Scientist: How does a nanobody grip a site that mixes nonpolar side chains with exposed backbone and polar loop residues? The site belongs to a PASTA domain-containing protein from Amycolatopsis mediterranei.

The target is: MTTVIVTAFAIGIFSRNLPPIGEQILRPMPNVVSRDAADAISELNRLGFTVSQLKQVPGPGKPGSVAVEDPSAGTMAVVGQPVTLSVFK

The starting binder is: QVQLQESGGGLVQAGGSLRLSCAASGNIFSINVMGWYRQAPGKEREFVASIYSNGNTNYADSVKGRFTISRDNAKNTVYLQMNSLKPEDTAVYYCAVYQVDPSGRAVPGDYWGQGTQVTVSS

Predicted starting complex, target first:
């Protein structure tokens, strides 16, 4: 029996259609760095992720574009877990 | 703690080309983004182009198709190839970097260069 249980880091908000804790779905984080923040949030939402924190950071990027995503792109993440985006102001 | 040195500015005729360079030195952690802003007299500083460590780029609409940003990670250097220059491109060009420390936090400080003048004659 090989149920992948991400118990240490699998605290998420369940939707009505998500399985119970202990049967959570893992999906690689999409790469949204450099994209417009509104587009990045929409893509994350389509894949079942929720942006729980938006940070505004100074820097050389186009205003409104994503500087950093956490978890980082390609990281296997629990669908529904919180995501932080840092966005250039 | 991070020093940025811009070069490559000058006077050029409309339709001409220039290549700007900016080398970062000093206490370098992880340079996530490098980019260029410009400021014409009496105007606010405006975004020109940026390049991320993953190779992705952004451009201001006013320079798309004419300017190309690139970076050499081994040299911590960013370049701006400016083609088909117009008098409206006349400005001081500033380079900047966005660094993160090992914990993923922005490294504080003013990581802007002194600027290099680009003047495009009509």
């Amino acid at each position: 029996m090989t149920t992948v249980i991400v118990t240490a880091f699998a605290i998420g908000i369940f939707s009505r259609n998500l399985p119970p804790i202990g049967e959570q779905i893992l999906r690689p984080m999409p790469n949204v760095v450099s994209r417009d923040a509104a587009d990045a949030i929409s893509e994350l939402n389509r894949l079942g992720f929720t942006v729980s924190q938006l940070k505004q950071v100074p820097g050389p990027g186009k205003p409104g574009s994503v500087a950093v995503e956490d978890p980082s792109a390609g990281t296997m993440a629990v669908v529904g877990q919180p995501v932080t985006l840092s966005v250039f102001k | 703690q991070v020093q940025l040195q811009e070069s490559g500015g000058g006077l050029v005729q409309a339709g001409g080309s220039l290549r700007l360079s900016c080398a970062a030195s000093g206490n370098i952690f992880s340079i996530n983004v490098m980019g260029w802003y410009r400021q014409a007299p009496g105007k606010e500083r405006e975004f020109v182009a940026s390049i991320y460590s993953n190779g992705n780029t952004n451009y201001a609409d006013s320079v798309k198709g004419r300017f190309t940003i690139s970076r050499d990670n081994a040299k911590n250097t960013v370049y701006l190839q400016m083609n088909s220059l117009k008098p409206e491109d006349t400005a001081v060009y500033y380079c900047a970097v966005y660094q993160v420390d090992p914990s993923g936090r922005a490294v504080p400080g003013d990581y802007w260069g002194q600027g290099t003048q680009v003047t495009v004659s009509s």

Colleague: It has to cover nonpolar surface while giving buried polar groups hydrogen-bond partners. Every structure and binding effect here is computed, not measured. Numbering runs sequentially along each chain, without an antibody scheme.

Scientist: I'm curious whether editing the binder with V33R and Y98F leaves the target bound more firmly.

Colleague: No, far less firmly, by prediction. At the start, binder V33 in CDR1 and Y98 in CDR3 both rest against target P60 and F88. The mutant has no reliable pose. Arginine may suit that nonpolar patch poorly, but the edits can't be separated.

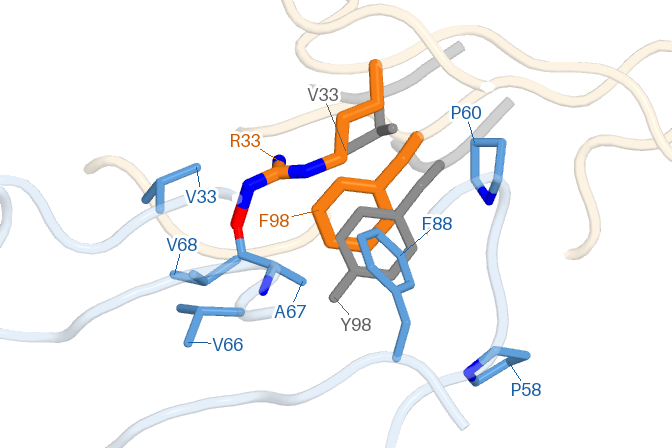
V33R and Y98F near target P60, A67 and F88, with old side chains gray, new ones orange and target residues blue. Only one of the repeated predictions is pictured each time, with dashes for its possible hydrogen bonds; the discussion ignores those that don't recur across predictions.

Scientist: Predict the consequence of Y52H with A96F.

Colleague: Probably much weaker engagement. Binder Y52 in CDR2 lies against target V33, S34, A67 and F88 and hydrogen-bonds to S65 and the V66 backbone, while binder A96 meets target P60. No convincing complex emerges; histidine may fall short, or phenylalanine may crowd the proline.

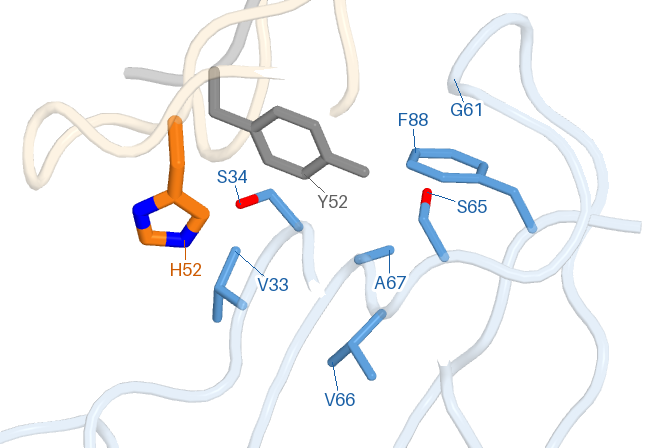
Y52H beside target V33, S34, S65 and V66.

Scientist: I wonder whether N32D with Y52G makes a weaker binder.

Colleague: Yes, far weaker in the prediction. Binder N32 originally hydrogen-bonds to the target's A67 backbone. Aspartate's side chain cannot donate such a bond, and glycine removes the whole tyrosine ring. Either might explain why the mutant can't be placed reliably.

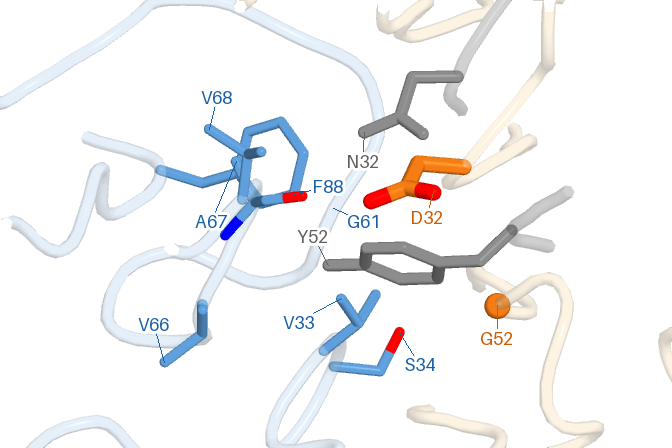
N32D and Y52G near target S34, V66 and A67.

Scientist: Gain, loss or no change from Y52F with N58L?

Colleague: A predicted loss. Phenylalanine still meets target V33, S34 and F88 but loses A67 and the hydrogen bonds to S65 and V66. Leucine stays against target K62 but lacks asparagine's bond to the S34 backbone. Packing alone seems insufficient here.

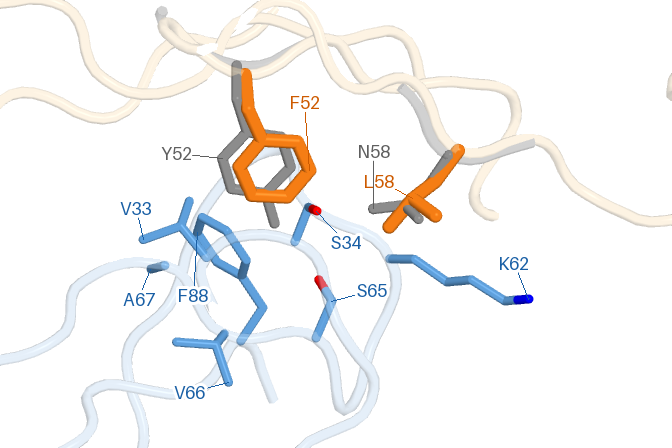
Y52F and N58L among target S34, K62, S65 and V66.

Scientist: Does the mutant with G35P and V100R bind more tightly than the running best?

Colleague: No, it's modelled as binding far less tightly. Binder G35 only grazes target P60, as binder V100 does target V68, and the mutant's placement is uncertain. Such light contacts explain little, though proline might distort the binder's backbone.

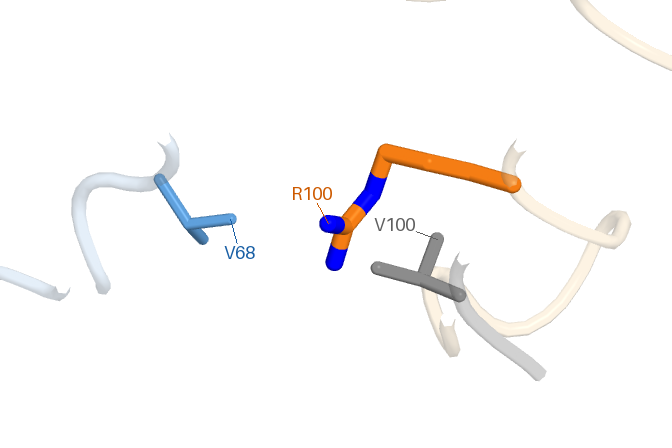
V100R beside target V68.

Scientist: Would S50E with Y98F be a step backward?

Colleague: Yes, predicted binding worsens greatly. Binder S50 brushes the target's P60–K62 loop, and binder Y98 covers target V57, P60, A67, V68 and F88. Glutamate may be hard to accommodate beside that loop, but without a dependable pose this is conjecture.

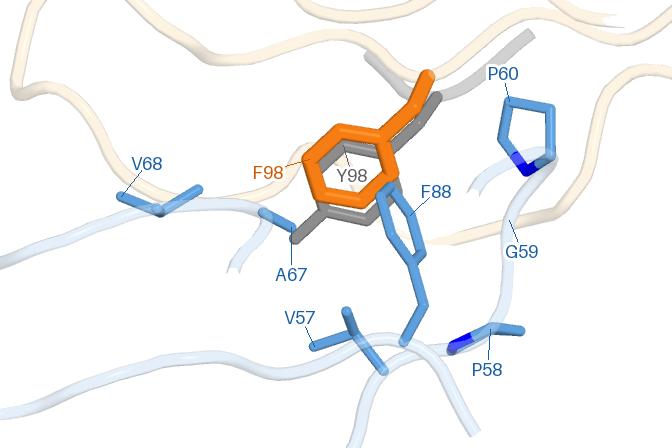
Y98F near target V57, P60, V68 and F88.

Scientist: I'd appreciate your insight on whether V97L with Y98I holds the target more firmly.

Colleague: No, about as firmly, by prediction, so the start remains the running best. Binder residue 97 skims target P60 either way, and isoleucine keeps only target F88. Binder F47 gains target P60, and binder V100 and A106 gain target V68. That may offset the losses, which also include binder V33's contact with target P60 and hydrogen bonds to target G61 and V66.

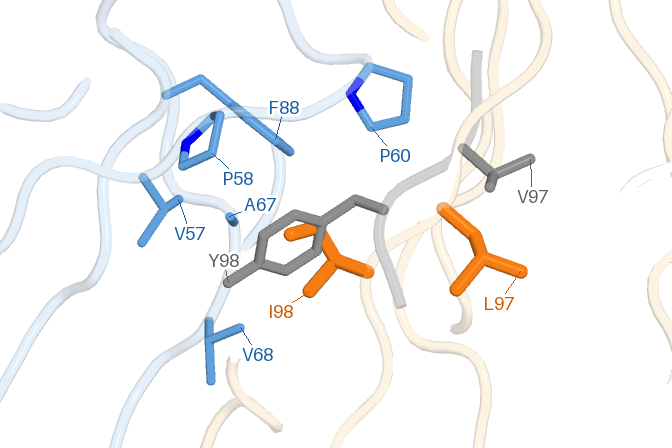
V97L and Y98I near target P60, V68 and F88.

Scientist: What do you predict for V33T with Y52S?

Colleague: Probably far weaker engagement. Threonine keeps target P60 but loses F88, serine makes no lasting contact, and binder N56 stops nestling against target S34. These polar replacements seem to leave too much surface uncovered, despite a new bond from binder Y37 to the target's G59 backbone.

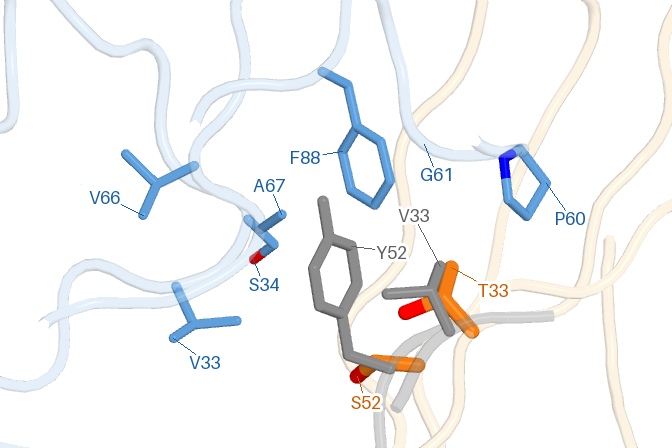
V33T and Y52S near target S34, P60 and F88.

Scientist: Might Y52K with Y98F make this a weaker binder?

Colleague: Yes, it's expected to be much weaker. Both binder tyrosines originally touch target A67 and F88, and the mutant yields no trustworthy pose. Flexible, charged lysine is plausibly a poor substitute for a ring, though its share is unknown.

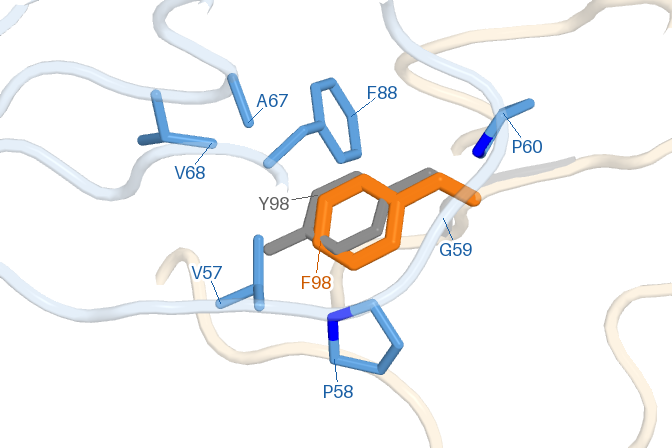
Y98F, with the mutant laid onto the earlier design's pose, near target V57, P60 and F88.

Scientist: Gain, loss or no change from Y52H with N54D?

Colleague: A large predicted loss. Aspartate turns a glancing contact with target N31 into a hydrogen bond, but histidine retains only target V33, and binder N56 loses its packing against target S34. The new bond apparently can't compensate.

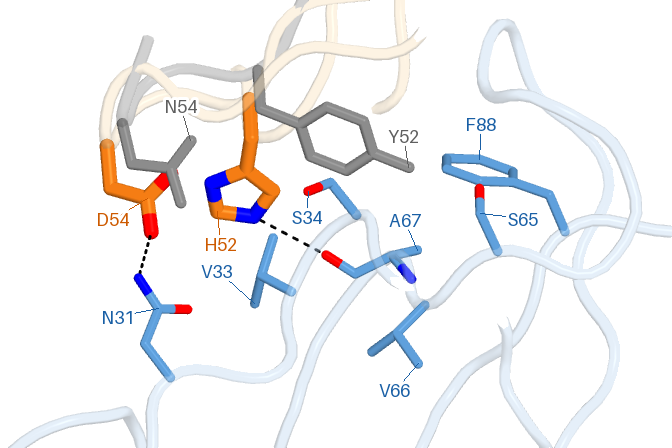
Y52H and N54D near target N31, V33 and S34.

Scientist: Does the mutant with N56D and V100I bind more tightly than the running best?

Colleague: Yes, more tightly in the prediction, and both edits carry forward. Aspartate preserves the hydrogen bond and packing with target S34. Isoleucine settles against target V68, which valine hardly reaches, although binder Y52 loses target F88. The added nonpolar contact may help, but neither edit is tested alone.

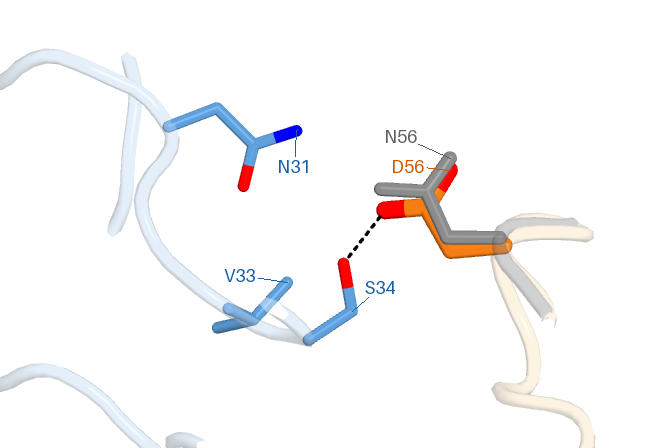
N56D beside target N31, V33 and S34.

Scientist: Would adding S50T and A96F be a step backward?

Colleague: Yes, computed binding worsens sharply. Both original side chains are small and sit by target P60, and the mutant finds no credible pose. As with the earlier A96F mutant, crowding is a reasonable guess.

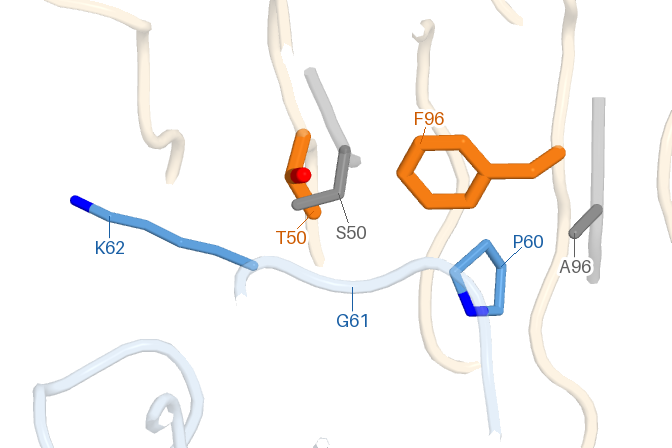
S50T and A96F by target P60, G61 and K62.

Scientist: I'm curious whether G109S with D110P leaves the target bound more firmly.

Colleague: Yes, more firmly, as modelled, making this the running best. Binder D110 only brushes target P58, and neither G109 nor the new residues make steady contact. Binder N32 loses its bond to target A67, and binder Y98 loses target V68. The contacts don't explain the gain; perhaps CDR3 becomes stiffer.

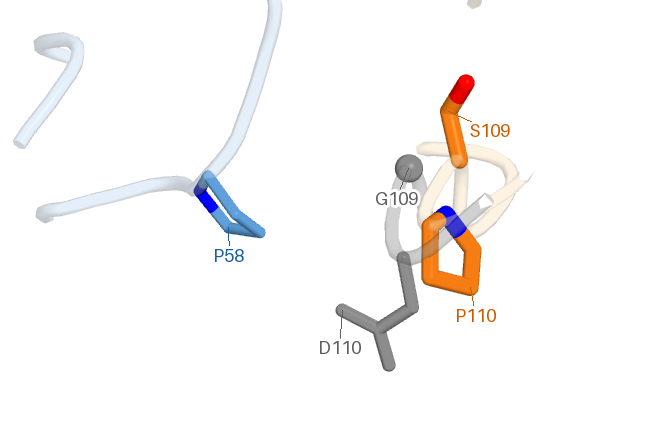
G109S and D110P with target P58.

Scientist: Predict the consequence of V33A with N58P.

Colleague: Probably much weaker engagement. Binder V33 touches target P60 and F88, and binder N58 bonds to the target's S34 backbone. The mutant's pose is unresolved, but alanine offers less surface and proline can't donate that bond.

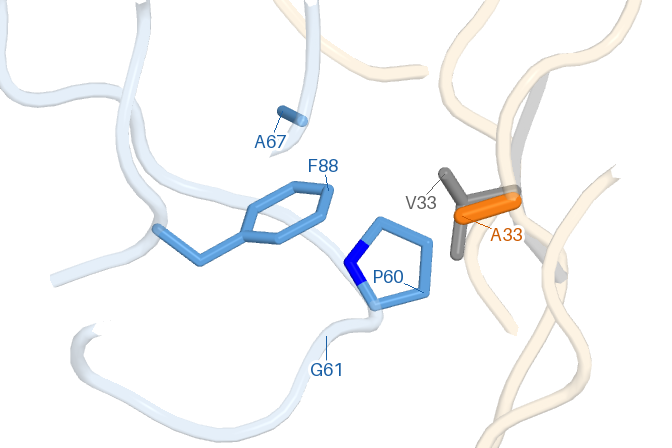
V33A near target P60, A67 and F88.

Scientist: I wonder if N58D with Y98F weakens the binder.

Colleague: Yes, it's predicted to be weaker. Aspartate stays against target K62 but, like leucine, loses the S34 backbone bond, suggesting a donor matters. Phenylalanine keeps tyrosine's contacts and adds target V68. Binder N32 regains its bond to target A67, while binder Y52 loses hold of target V66 and A67.

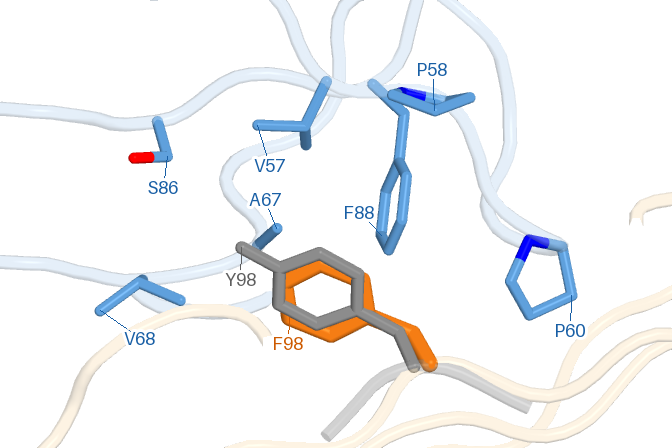
Y98F among target V57, P60, V68 and F88.

Scientist: Gain, loss or no change from V33I with Y98F?

Colleague: A large computed loss. Both keep their old contacts, with isoleucine adding target A67 and phenylalanine target V68. Binder N32 bonds to target A67, and binder P110 meets target P58. These added contacts leave the loss unexplained.

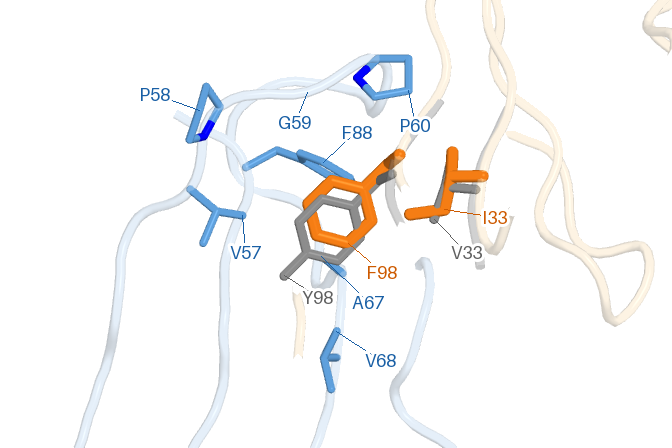
V33I and Y98F near target P60, A67, V68 and F88.

Scientist: Which design is best overall?

Colleague: The one carrying N56D, V100I, G109S and D110P, predicted to be far better than the start, with a confidently modelled interface.

Its sequence is: QVQLQESGGGLVQAGGSLRLSCAASGNIFSINVMGWYRQAPGKEREFVASIYSNGDTNYADSVKGRFTISRDNAKNTVYLQMNSLKPEDTAVYYCAVYQIDPSGRAVPSPYWGQGTQVTVSS

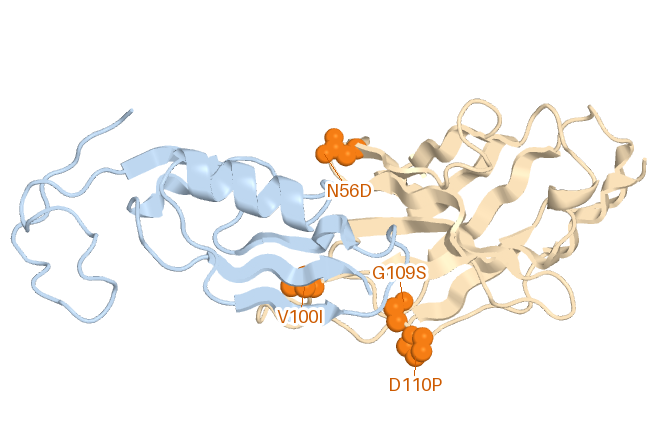
The final complex, target pale blue and binder pale orange, with the N56D, V100I, G109S and D110P side chains as orange spheres.

Scientist: So what does this target want from a binder?

Colleague: The predictions favor a close fit around the target's P60–P63 loop, from compact binder V33 and A96 and aromatic Y37, F47 and Y98, with binder V33 and Y98 also covering target F88. They favor hydrogen bonds too: binder Y37 to the target's G59 and G61 backbone, aromatic binder Y52 to the target's V66 backbone, and binder D56 and N58 to target S34. The favored edits come as pairs, N56D with V100I and G109S with D110P.

They argue against replacing binder V33, Y52 or N58, enlarging S50 or A96, or combining G35P with V100R. Every mutant containing Y98F fares worse, yet Y98I with V97L holds level, so that hydroxyl isn't shown to be essential. Because all edits come paired, each preference at a single position remains an inference.